Scientist: The target is a glutaredoxin domain-containing protein from Dermanyssoidea, a group of mites, and the binder is a nanobody.

Target sequence: MDKYLLSAAAVSVVSFYIAARFHKKNRVKMAARQVVNDLIAKNALVVFSKTTCPYCQMVYSILVSDIKAEARFVQLDKRKDGPLIQDVLQEMTGSRSVPKVFVRGSFIGTGDDTRALYENGKLVGILAKAGVKMAQESKL

Starting nanobody: EVQLVESGGGLVQAGGSLRLFCAASGFTVGNFLMAWLRQAPGKRREWVALIFGKNKAIYADSVKDRFTISRDNAKNTVSLQMNSLKPEDTAIYFCARYSSSSSDLWGQGTQVTVSS

The predicted pose of the binder on its target:
């Protein structure tokens, strides 16, 4: 294998360009992390979601239609920062998948986890203990 | 082997009806979120109907009150009854199984063409 050398000036320019791009990516990612932290701190029940996702529609049906919980759905496919938020969620939870359900700042699961908790009768209790507002049952 | 096979597509006049079928093998449809999706020419694939749990069905707004998803656990099938069909319903229709522990599974699709 033949060796060849790049000029010192060419190597310096490439290194500076790479470092500048890396610093920009870090600033943008830090902004997305602040968005996620603010959302989960300000809302007792937050679901990171996409309108195009069947699992997300299932979680909406469980939380909003059935339980009638006050939930903040963050539709990542309708936000310019959606992909960056998914990167942050990957670091926090181990995957980019949606839905991601947070209760009082704690990640409680994905779509299958939410369904399992609901079907096992545990979900309403978890939400109530966390202070999530739920609409009154029928008065009949 | 795990498989989904769609059938029942075809050409139909506007206002007409079709029933699509999805036969599953290698797993039990009742244990999963099952869906019908469609992809029209030049458009992204979109979900149209979901079924899970004890026959809980959810519909996209564009098909609500016209389409009915159902499941037959004995035959291990999922069906889509499509009524009052419109030209904008023209698409390839896909059956899908969703699972957080396994890869999503898709059939090859069945063409539905609604003539004006």
């Amino acid at each position: 294998m033949d060796k060849y050398l790049l000029s010192a000036a060419a190597v310096s320019v490439v290194s500076f360009y790479i470092a500048a791009r890396f610093h920009k990516k870090n600033r943008v990612k830090m902004a997305a992390r602040q968005v996620v932290n603010d959302l989960i701190a300000k809302n007792a029940l937050v679901v990171f979601s996409k309108t195009t996702c069947p699992y997300c529609q299932m979680v909406y049906s469980i939380l909003v239609s059935d339980i009638k919980a006050e939930a903040r759905f963050v539709q990542l496919d309708k936000r310019k920062d959606g992909p960056l938020i998914q990167d942050v969620l990957q670091e926090m939870t181990g995957s980019r998948s949606v839905p991601k359900v947070f209760v009082r700042g704690s990640f409680i699961g994905t779509g299958d986890d939410t369904r399992a908790l609901y079907e096992n009768g545990k979900l309403v209790g978890i939400l109530a203990k966390a202070g999530v507002k739920m609409a009154q049952e029928s008065k009949l | 082997e795990v498989q989904l096979v769609e059938s029942g597509g075809g050409l139909v006049q506007a206002g007409g009806s079709l029933r699509l079928f999805c036969a599953a093998s290698g797993f039990t449809v009742g244990n999963f979120l099952m869906a019908w999706l469609r992809q029209a020419p030049g458009k992204r694939r979109e979900w149209v109907a979901l079924i899970f749990g004890k026959n809980k069905a959810i519909y996209a707004d564009s098909v609500k009150d016209r389409f009915t998803i159902s499941r037959d656990n004995a035959k291990n099938t999922v069906s889509l009854q499509m009524n009052s069909l419109k030209p904008e319903d023209t698409a390839i229709y896909f059956c899908a199984r969703y699972s957080s522990s396994s890869s999503d599974l898709w059939g090859q699709g069945t063409q539905v063409t609604v003539s004006s």

With each chain numbered sequentially, where is the site?

Colleague: It is mostly helical, covering the target's P54, Y55, Q57, M58, S61, I62, S65, D66, D112, R115 and E119, plus loop residues T51 and T52. The nanobody's L33, L50 and Y98 gather around the target's P54, while its W47, F52 and K56 reach T52, M58 and D66, respectively. All structures and outcomes here are computed predictions, not laboratory measurements.

Scientist: Each round mutates the template, the best nanobody so far. What do I58V in CDR2 and S99D in CDR3 do?

Colleague: The pair ranks higher and becomes the template. Valine only grazes the target's S61, where isoleucine rested. D99 keeps the backbone hydrogen bond to the target's Y55, though its charge sits near the like-charged D112. The binder's L33 and L50 gain contact with the target's M58 and Q57, respectively. That may help, but neither mutation can be credited alone.

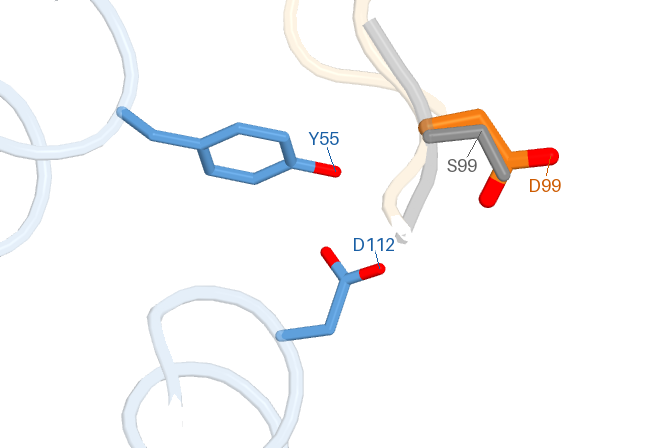
S99D beside the target's Y55 and D112, with the old side chain gray, the new one orange and target residues blue. Here and below, any dashes link polar atoms that lie close in one sampled model; the text counts only contacts that most of the models share.

Scientist: What about L33F in CDR1 with L50K in CDR2?

Colleague: Predicted binding is sharply reduced, with no reliable placement on the target. The leucines cover the target's P54, Y55, Q57 and M58. A bulky ring or a buried charge could disrupt that close fit.

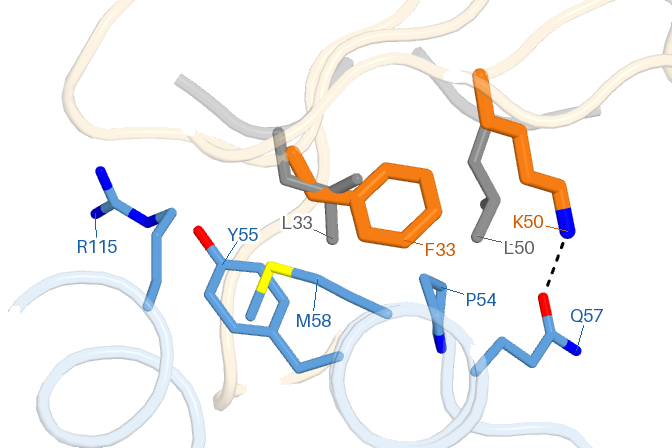
L33F and L50K with the target's P54, Y55, Q57, M58 and R115.

Scientist: And L33T alone?

Colleague: It ranks far lower, and the binding pose becomes uncertain. Threonine is shorter and more polar, so it probably cannot replace leucine's hydrophobic contact with the target's P54, Y55 and M58.

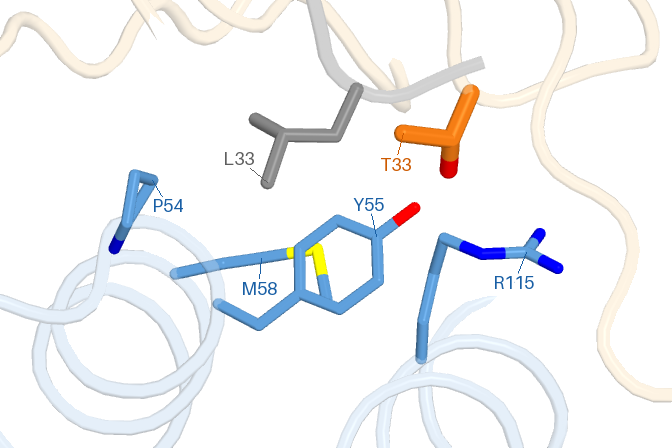
L33T with the target's P54, Y55, M58 and R115.

Scientist: How does G53R in CDR2 fare?

Colleague: Computed binding goes down steeply, and no convincing complex emerges. Glycine just brushes the target's E119. Arginine could in principle pair with that acid, but it may lack room, or the loop may need glycine's flexibility.

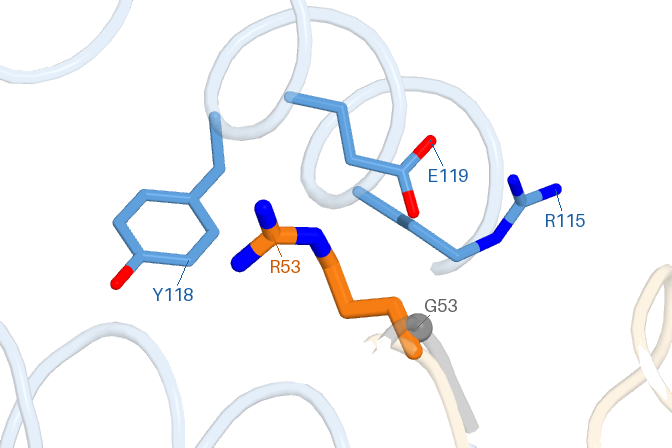
G53R near the target's R115, Y118 and E119.

Scientist: What happens with Y98T in CDR3?

Colleague: It is predicted to impair binding severely. Threonine still touches the target's P54 and Y55, but the backbone hydrogen bonds from binder positions 98, 99 and 100 to Y55 disappear, as does the one from 100 to D112. The aromatic ring seems to hold the loop in place.

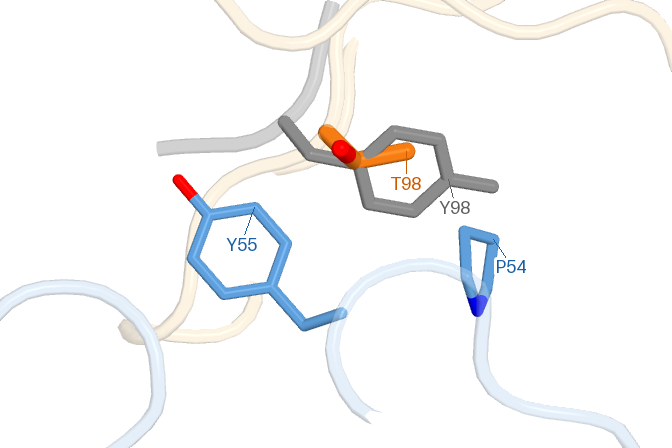
Y98T against the target's P54 and Y55.

Scientist: Next, N31H in CDR1 with S100L in CDR3?

Colleague: That ranks lower. Histidine, like asparagine, hardly meets the target's R115. Leucine leans against the target's T110 and D112 and keeps the backbone bond to Y55, but loses serine's hydrogen bonds to D112. That is the likelier cause, though the mutations come together.

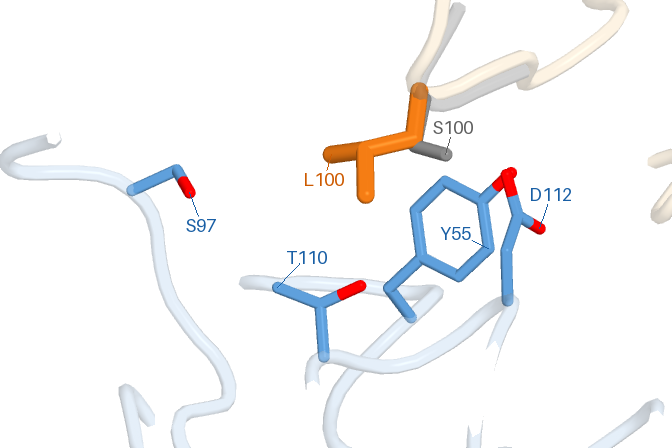
S100L among the target's Y55, S97, T110 and D112.

Scientist: And L50S in CDR2 with S101N in CDR3?

Colleague: Predicted binding falls a long way, leaving no dependable pose. The binder's L50 lies against the target's P54 and Q57, whereas its S101 has no lasting contact. I suspect the loss of leucine's hydrophobic surface, but cannot separate the two.

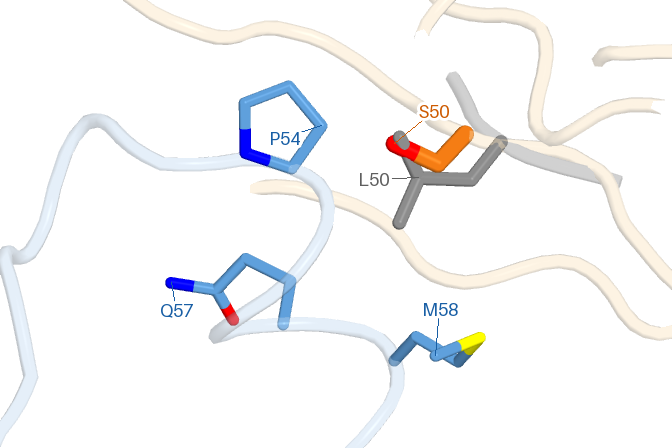
L50S with the target's P54, Q57 and M58.

Scientist: What does N31Q do?

Colleague: Predicted binding is essentially unchanged, so the template stays. A faint contact with the target's R115 becomes a backbone hydrogen bond, and the binder's S100 settles against the target's Y55. Added contacts do not always bring a gain.

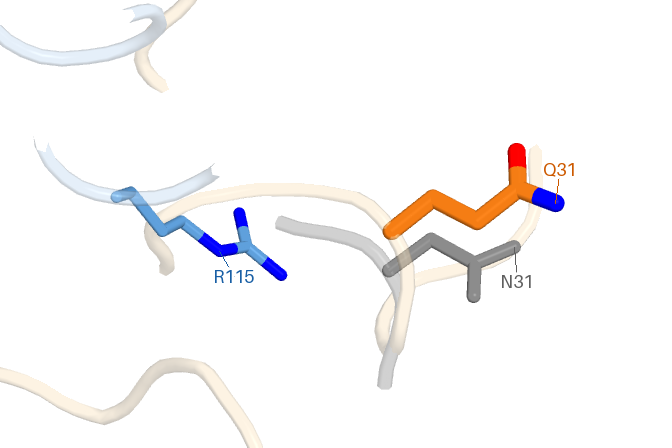
N31Q beside the target's R115.

Scientist: And S100V?

Colleague: Computed binding goes down. Valine retains its contact and backbone bond with the target's D112, but loses the side-chain hydrogen bond there and the backbone bond to Y55. Both valine and leucine lack serine's hydroxyl, which suggests that the aspartate favors a polar partner.

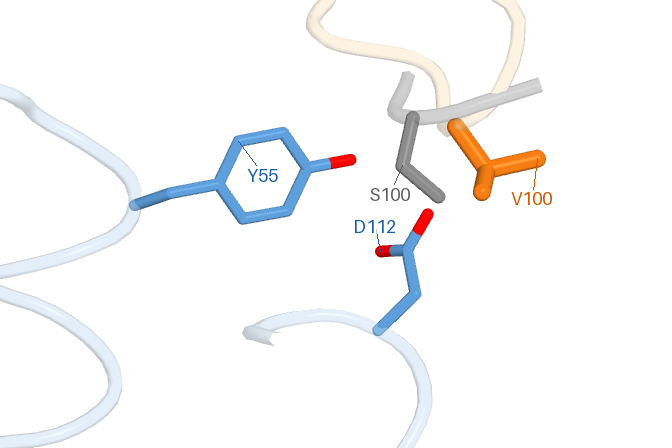
S100V with the target's Y55 and D112.

Scientist: How about L33R with S100T?

Colleague: They rank much lower, with no trustworthy arrangement of the complex. Threonine keeps a hydroxyl that might serve the target's D112, while arginine brings a long, charged chain to the patch of P54, Y55 and M58. Arginine is the stronger suspect, though neither is isolated.

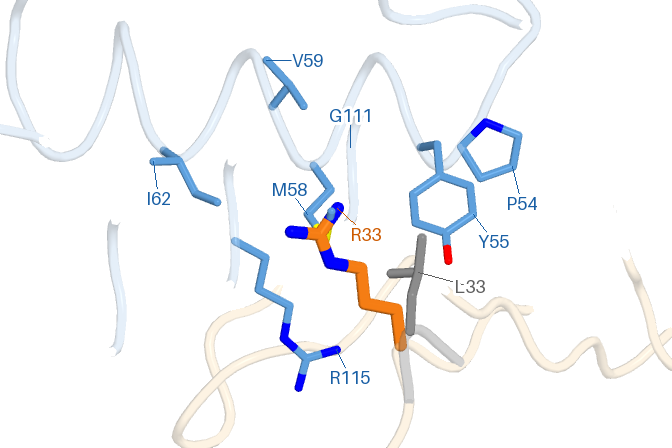
L33R, overlaid on the template's pose, with the target's P54, Y55, M58, V59, I62, G111 and R115.

Scientist: What comes of D99Y?

Colleague: It ranks about level and is not kept. Tyrosine removes the like charge near the target's D112 but only skims Y55, and binder positions 98 to 100 lose their backbone bonds to Y55. The binder's W47 gains the target's P54, while its L50 loses Q57. Gains and losses may cancel.

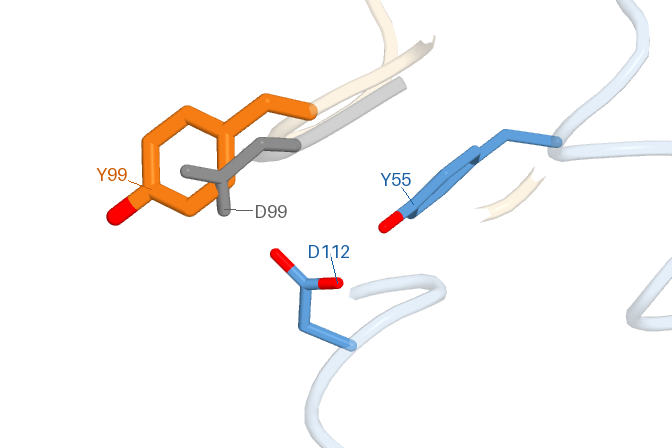
D99Y near the target's Y55 and D112.

Scientist: And S103G in CDR3?

Colleague: It is predicted to improve binding and joins the template. Neither serine nor glycine makes a persistent contact, and the binder's L50 loses touch with the target's Q57, so the contacts don't explain it. Glycine may let the loop bend more comfortably.

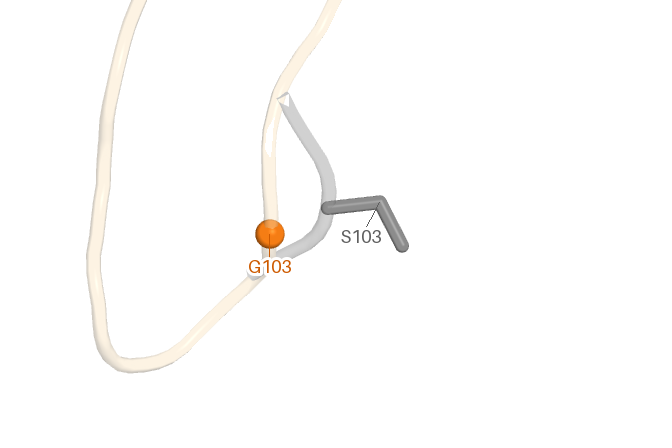
S103G, with no target residue near enough to draw.

Scientist: What about F52V with K54R, both in CDR2?

Colleague: Computed binding drops sharply, and the nanobody's position becomes unclear. Its F52 rests on the target's M58 and I62, while its K54 has no regular partner. Losing the large ring looks more damaging than exchanging positive side chains.

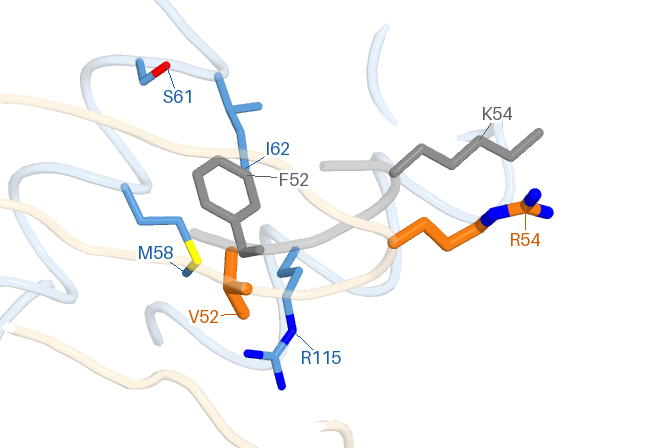
F52V and K54R with the target's M58, S61, I62 and R115.

Scientist: And N31R with K54R?

Colleague: Predicted binding holds about steady, and the template stands. The binder's R31 only brushes the target's R115, as asparagine does, and its R54 stays out of contact like the lysine. Both positions appear peripheral.

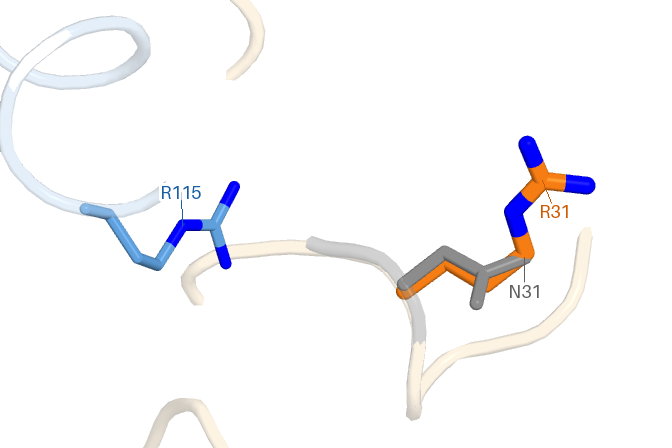
N31R beside the target's R115.

Scientist: What does F52V do by itself?

Colleague: It ranks far lower, so it alone could account for the earlier pair's drop. Valine keeps the target's M58 and meets R115, but loses I62. The binder's V58 gains the target's S61, yet its W47 leaves T52, and its D99 and S100 lose their backbone bonds to Y55. The smaller side chain apparently lets the whole interface shift.

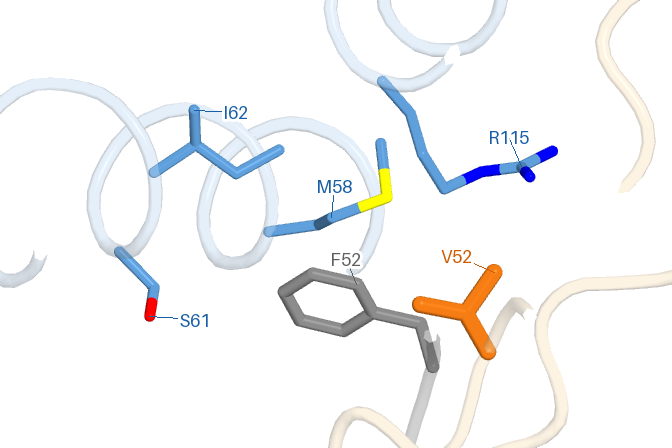
F52V with the target's M58, S61, I62 and R115.

Scientist: Which design is best overall?

Colleague: The one carrying I58V, S99D and S103G. It ranks higher than the start, with moderate confidence in its predicted interface.

Final nanobody: EVQLVESGGGLVQAGGSLRLFCAASGFTVGNFLMAWLRQAPGKRREWVALIFGKNKAVYADSVKDRFTISRDNAKNTVSLQMNSLKPEDTAIYFCARYDSSSGDLWGQGTQVTVSS

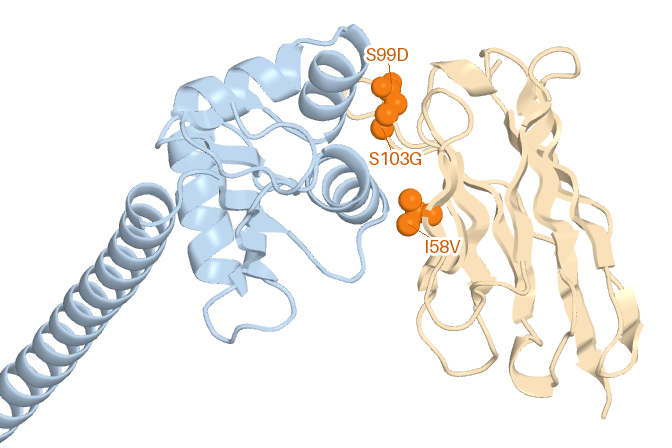
The final complex, with the target pale blue, the binder pale orange and side chains that differ from the start as orange spheres.

Scientist: So what does this target want from a binder?

Colleague: The predictions favor fitted hydrophobic side chains over the target's P54, Y55, M58 and I62: leucine at binder position 33 and probably 50, and aromatic rings at 52 and 98. They favor serine at 100, hydrogen bonding to the target's D112, and glycine at 53 and 103. The binder's W47 against the target's T52, P54 and Q57, and its K56 bonding to S61 and D66, also contribute contacts, though neither is varied. Binder positions 31, 54 and 99 look more tolerant. The predictions argue against shrinking the rings, replacing the leucines with polar or charged residues, putting arginine at 53, or trading the hydroxyl at 100 for a hydrophobic side chain.